Q: How can a small protein grip a site that combines an exposed strand, whose backbone needs hydrogen-bond partners, with greasy side chains bordered by charges? The target is the glycerol operon regulatory protein, and the binder is an 82-residue minibinder.

Target: MSIPDITDSANYVKSVLKAFAILEQLDSAGEMSIGELSSRLSMNKATVHRLVSTLKHAGYVNQNQDTKKYSNGMKLLTLGNRVAERAGIRRVARPYLEELAKLTGETVNLGIKAGDRIIYIDKIESKSTIKVGLDIGTSIPMHCTGLGKAYLSFMPEEEVEELINNTIFERFTEHSIVDKDTLRTSLLEIRERGYSIDDEEYVIGLICFGAPIFDYHGNPIAAVSVSCPKYRVESKHQKIYADYILGTASKISRQMGYSL

Starting binder: MREALRLLAQFLQLRFDPRTLTLYRPDGSRVEARPIEPPADDFIKGEDTMVFRVDDPGFNYYQTFEYDPDTGELYVVLRRAR

Backbone model:
Amino acid sequence: MSIPDITDSANYVKSVLKAFAILEQLDSAGEMSIGELSSRLSMNKATVHRLVSTLKHAGYVNQNQDTKKYSNGMKLLTLGNRVAERAGIRRVARPYLEELAKLTGETVNLGIKAGDRIIYIDKIESKSTIKVGLDIGTSIPMHCTGLGKAYLSFMPEEEVEELINNTIFERFTEHSIVDKDTLRTSLLEIRERGYSIDDEEYVIGLICFGAPIFDYHGNPIAAVSVSCPKYRVESKHQKIYADYILGTASKISRQMGYSL
Amino acid sequence: MREALRLLAQFLQLRFDPRTLTLYRPDGSRVEARPIEPPADDFIKGEDTMVFRVDDPGFNYYQTFEYDPDTGELYVVLRRAR
């Protein structure tokens, strides 16, 4: 995020804006000297030194004793973690779920992992006369659902393998994934294309498209899906739903601090 | 009954004969949608709710179809067989 144009900020405290510019430049570069900051930000060295000294005193920057360069301090991590904890994935995601529901006209779901299952934590129901009766708080398996497979595909490989080896592969339909090797293949394909498809694997007559939501570490923390009665989804239009789900997941992930 | 079965057939992509109230697969085979007593934990709470069960595939789960004549809505509900 760039700092606003200082000439447009007559009612702002300019030294505070400059301090934030220093923090952002250090984030981009890793470590910088007073001279490098002065040159990059077009600020005289005395001003940079005073602001950096203030930030260091407050714990927001540190100085490397060997190089004498400055970097961002761990206090920023603490503040960021508390902000993320208080925001709640459901509240952050809700506007984007609403947008997706408007774009598709179909039921939109948000789920989180709890052990070896996904729990629905938010839903926007389709206005269609034919609906699926799954409520918030319902748990669903990971091996054959759009939410579950999207989440699994982006977990660390060691954790995925452990989950696969301990999964009881319940069969819900003739299309359910019911063995380890088929699931591994499916997860690799999902990792390549970025989204999951549950084509009647959990509910006959239903097709779901899912995508993971990432935190600032790049770990999955939730998944979003759109659930469509299959009779409404033509094969040639499946990529439209894929584009929508990927876009929605990306927007939510960015709000959770994921930058790529 | 007729409207509930029409929606159910639409969802499952079955052919529906409204004269005989019969459902057919694309290969011409018949599908039975049996009315059942609403289970105690039914999803729709209406007095006139109709609940149907369609072919049991023999898995631990089956689907019921709950129709609310007041709203005209059909809910597909997944239930554990055991």

A: The starting binder pairs its fifth strand with the target backbone from Thr129 to Gly133, while its first helix covers target Ile130, Ile204 and Tyr231. All structures and binding outcomes here are computed, not measured. Each mutant is compared with the reference, the best design so far.

Q: Is it true that Gln63Phe would leave binding unaffected?

A: No, predicted binding drops sharply. Gln63, on the binder's fourth strand, touches target Val203 and Ile204 and hydrogen-bonds to the latter's backbone. Phenylalanine cannot make that bond, and its ring may be too bulky here. The mutant has no reliable placement.

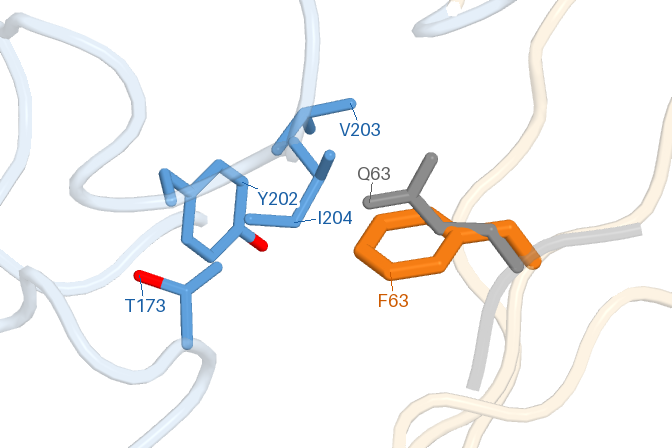
Gln63Phe near target Tyr202, Val203 and Ile204, with the old side chain gray, the new one orange and target residues blue. The close-ups each come from a single predicted structure, whose polar contacts are dashed; a bond that most other predictions lack is treated as absent in the text.

Q: Is Gln10Asn + Tyr61Ile + Gln63Ile a gain or a loss for binding?

A: A large predicted loss. In the reference, binder Gln10 rests on target Tyr231, while binder Tyr61 lies against target Phe172 and hydrogen-bonds to Glu170. The isoleucines remove hydrogen-bonding groups at 61 and 63, but with no dependable model of the complex, no single mutation can be blamed.

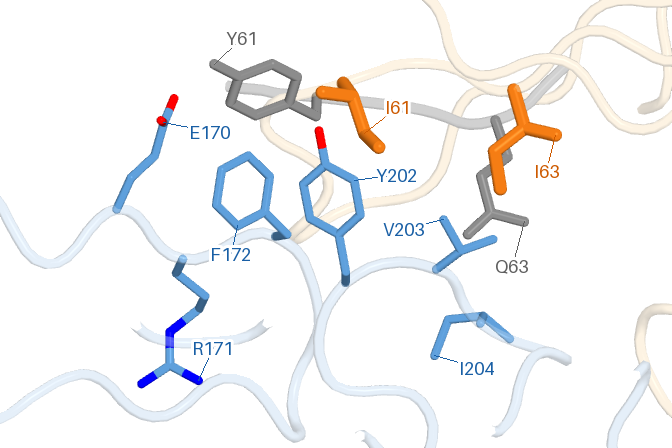
Tyr61Ile and Gln63Ile near target Glu170, Phe172 and Ile204.

Q: Does Phe11Met + Leu74His + Tyr75Phe damage the interface?

A: Yes, binding is expected to suffer badly, and no clear docking emerges. Binder Phe11 ordinarily covers target Ile130, Gly205 and Pro229, while binder Leu74 and Tyr75 meet target Ile130 and Lys131, respectively. Losing the ring at 11 or putting polar histidine against a greasy surface could each contribute.

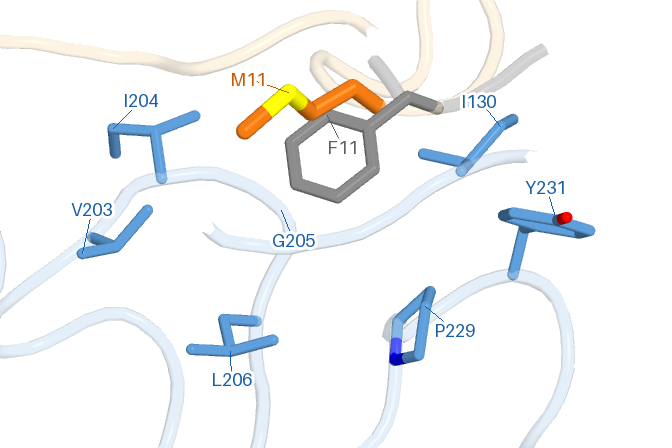
Phe11Met, overlaid on the reference pose, near target Ile130, Gly205 and Pro229.

Q: Does Phe59Leu hurt binding?

A: No, predicted binding is essentially unchanged. Phe59, in a binder loop, spans target Arg171 to Glu174. Leucine keeps only Arg171 and Thr173, which suggests that the ring is dispensable. The starting design remains the reference.

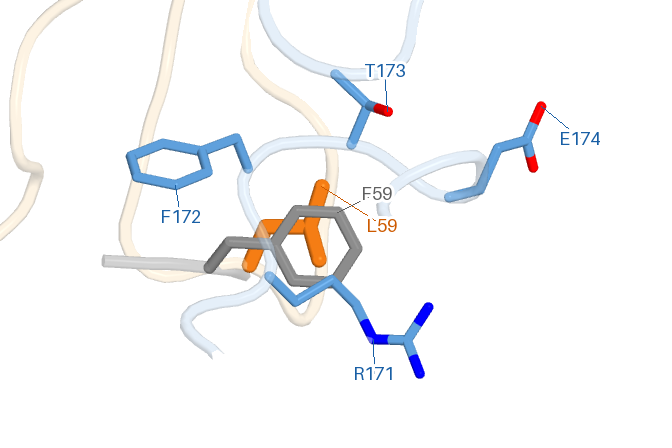
Phe59Leu beside target Arg171, Phe172, Thr173 and Glu174.

Q: Would Phe59Thr leave binding as it is?

A: No, computed binding rises. Threonine touches target Arg171, Phe172 and Thr173, giving up Glu174. A small, partly polar side chain may suit this largely polar loop, though the contacts alone don't explain the gain. Thr59 is carried forward.

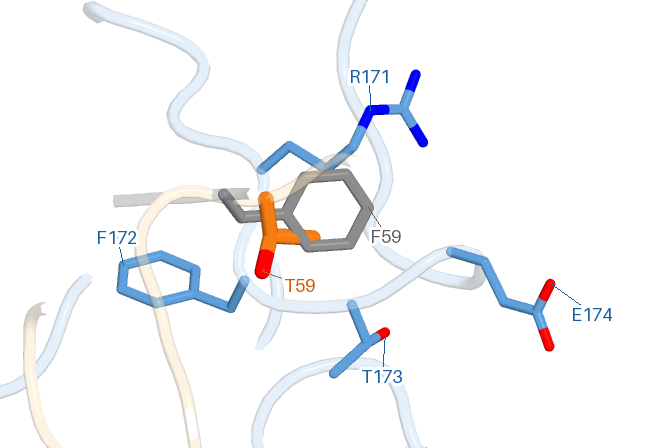
Phe59Thr beside the target loop from Arg171 to Glu174.

Q: Is Phe11Trp + Gln63Leu + Leu74Ala a gain or a loss?

A: A predicted gain, and the new reference. Binder Trp11 keeps the old ring's contacts, adds target Leu206 and hydrogen-bonds to the backbone of target Ile204. Binder Leu63 loses glutamine's bond to that residue and only grazes it. Binder Ala74 preserves the strand pairing, and binder Phe65 now reaches target Ile130, although binder Glu73 loses its salt bridge to target Lys131. This comparison alone cannot divide the credit.

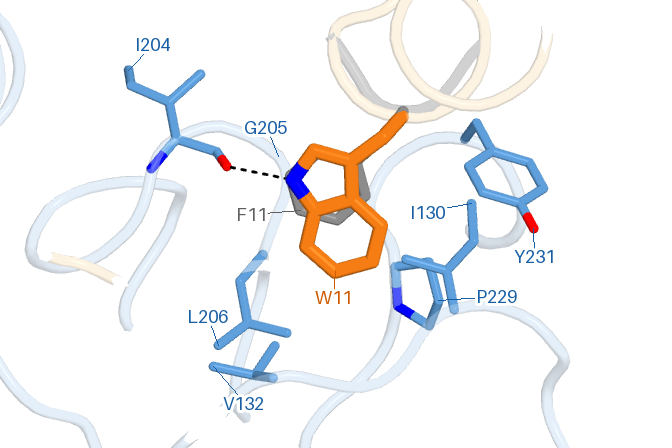
Phe11Trp near target Ile130, Ile204 and Leu206, with the old binder overlaid on the new pose.

Q: Does the reversal Ala74Leu damage the interface?

A: Yes, modelled binding suffers greatly. Alanine pairs with the backbone of target Thr129 and Lys131 and touches Ile130. With leucine, the binder shifts and this residue merely brushes Thr129. Leucine does pair in the starting design, so its bulk may be a problem specifically alongside binder Trp11 or Leu63. Ala74 stays.

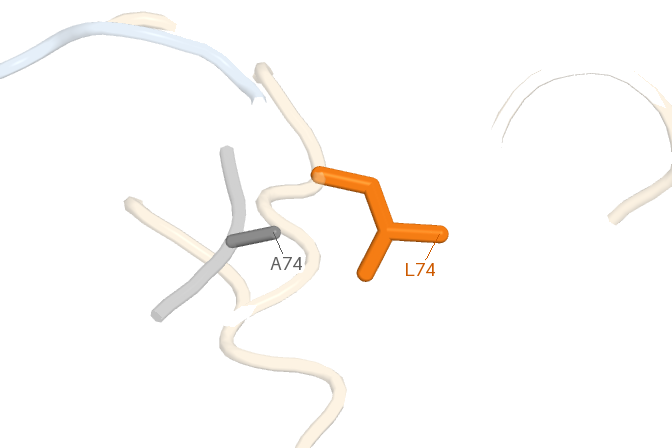
Ala74Leu, with the old binder overlaid on the new pose.

Q: Does Gln10Lys + Gln13Met + Leu78Pro hurt binding?

A: Yes, severely, by prediction, leaving the binder's position uncertain. In the reference, both glutamines touch target Tyr231, and binder Leu78 meets target Tyr202. Proline lacks a backbone NH and may distort the fifth strand, though its effect is not isolated.

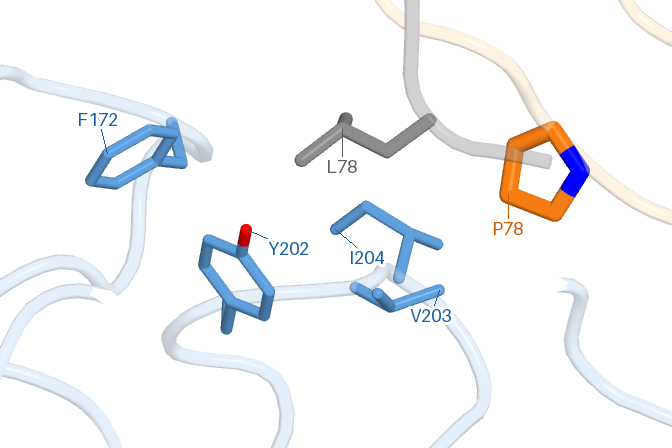
Leu78Pro, overlaid on the reference pose, near target Phe172 and Tyr202.

Q: Is it true that Asp42Ala + Asp56Val + Leu63Ile would make no difference?

A: No, predicted binding improves. Binder Asp56 only skims target Phe172 to Glu174, whereas Val56 settles against target Ile204, as does binder Ile63. Better burial of that hydrophobic residue is a plausible cause. Binder position 42 has no lasting contact either way, and binder Tyr75 gains a hydrogen bond to target Glu125. All three mutations enter the reference.

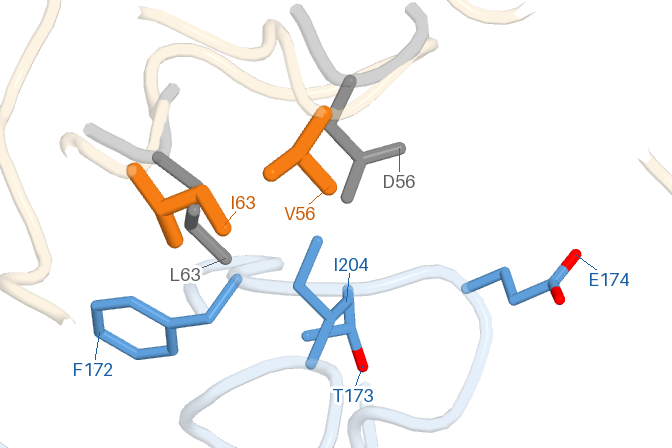
Asp56Val and Leu63Ile near target Phe172, Glu174 and Ile204.

Q: Does Trp11Tyr + Gln13Arg + Phe43Arg come out as a gain or a loss?

A: Seemingly neither; the prediction is a wash. Tyrosine retains tryptophan's hydrogen bond and much of its packing. Binder Arg13 adds a salt bridge to target Glu200 but sits near Lys230. Binder Arg43 trades some packing for bridges to target Glu125 and Asp135, but approaches Lys123. Attraction and repulsion may cancel. The reference stands.

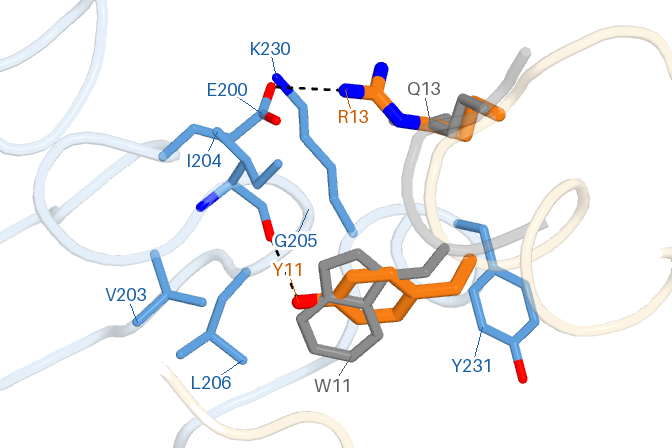
Trp11Tyr and Gln13Arg near target Glu200, Ile204, Lys230 and Tyr231.

Q: Would Leu12Trp damage the interface?

A: Yes, computed binding falls steeply. Like leucine, tryptophan touches target Ile204, and it even adds a hydrogen bond to that backbone. However, binder Gln13, Thr59 and Ile63 lose contact with target Lys230, Thr173 and Ile204, respectively. The large ring probably props the surfaces apart.

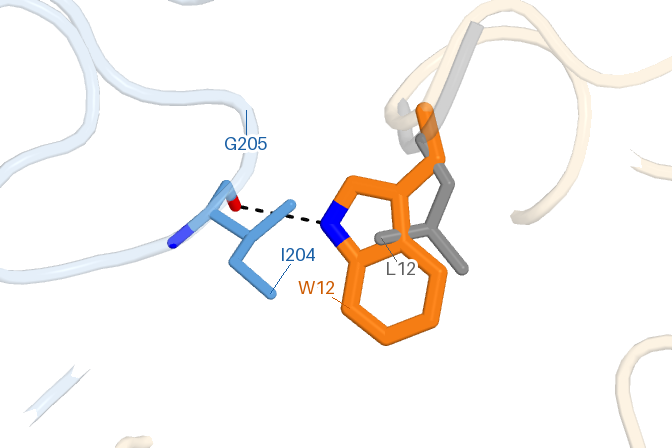
Leu12Trp beside target Ile204 and Gly205.

Q: Does Gln13Met + Phe43Asn + Val56Glu hurt binding?

A: Yes, predicted binding is far weaker, with no trustworthy bound arrangement. The reference uses Gln13 against target Lys230 and Tyr231, Phe43 against target Gly133 to Asp135, and Val56 against target Ile204. Making the latter two binder residues polar may sacrifice useful packing.

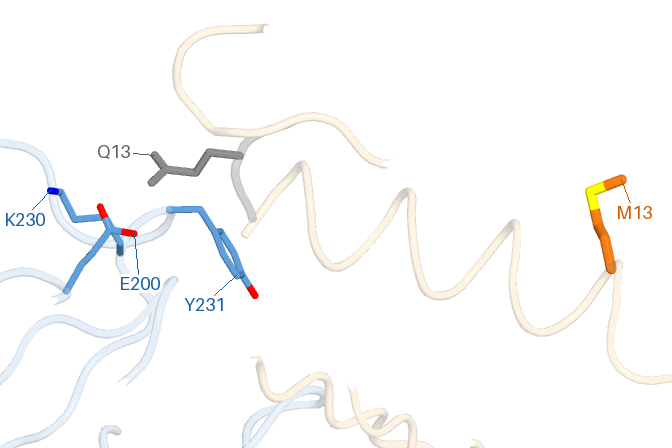
Gln13Met, overlaid on the reference pose, near target Glu200, Lys230 and Tyr231.

Q: Would binding be unaffected by Gln13Met + Phe43Glu + Phe65Leu?

A: No, it is expected to plunge, and the docking is unresolved. Glutamate would replace a ring lying on target Asp135 with a like charge, and leucine may not reach target Ile130 as binder Phe65 does. Every mutant with Met13 fares poorly, but that mutation never appears alone.

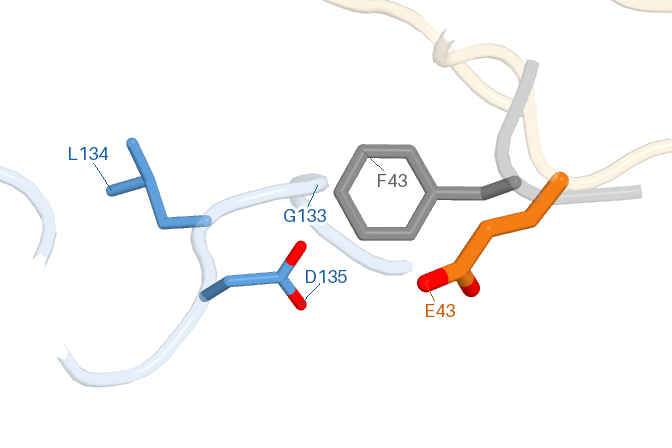
Phe43Glu, overlaid on the reference pose, near target Gly133, Leu134 and Asp135.

Q: Is Trp11Phe a gain or a loss?

A: Neither, as modelled. Phenylalanine loses the hydrogen bond to target Ile204 and the contact with Val132, yet still covers Ile130, Gly205, Leu206 and Pro229. Aromatic packing thus seems to matter more than that bond. The reference keeps Trp11.

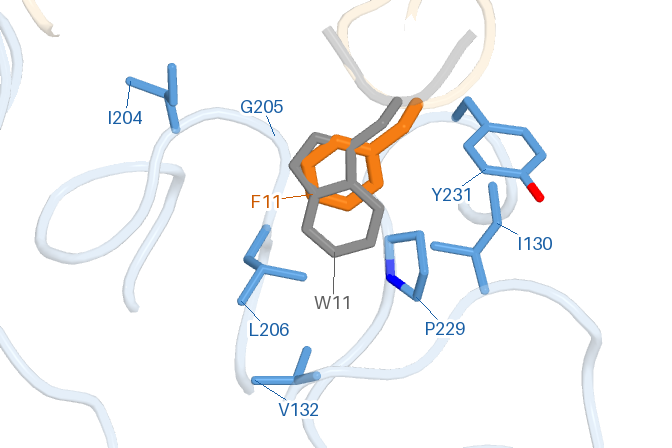
Trp11Phe among target Ile130, Val132, Ile204, Leu206 and Pro229.

Q: Which design is best overall?

A: The one carrying Phe11Trp + Asp42Ala + Asp56Val + Phe59Thr + Gln63Ile + Leu74Ala. Its predicted binding is far better than the starting design's, and its interface is modelled with confidence.

Its sequence is: MREALRLLAQWLQLRFDPRTLTLYRPDGSRVEARPIEPPADAFIKGEDTMVFRVDVPGTNYYITFEYDPDTGEAYVVLRRAR

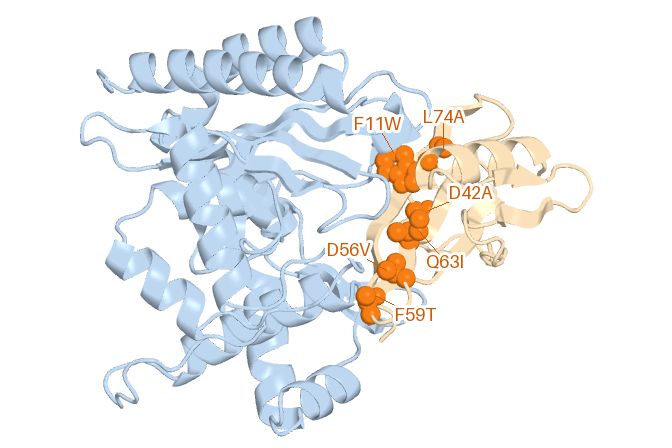
The whole complex, with the target pale blue, the binder pale orange and side chains that differ from the start as orange spheres.

Q: What does this target want from a binder?

A: The predictions favor backbone pairing through binder positions 74 and 76, with small alanine at 74, and an aromatic ring at 11 over target Ile130 and Pro229. Around target Ile204, they favor moderate aliphatic side chains: binder Leu12, Val56 and Ile63. Threonine suits position 59. The best design also retains rings at 43, 61, 65 and 75, and salt bridges from its Glu73 and Arg80 to target Lys131 and Glu170, though none is tested alone.

The predictions argue against excess bulk: tryptophan at 12, phenylalanine at 63 and, alongside Trp11 and Leu63, leucine at 74. Less certainly, since these come with other mutations, they discourage proline in the pairing strand and acidic side chains at 43 or 56.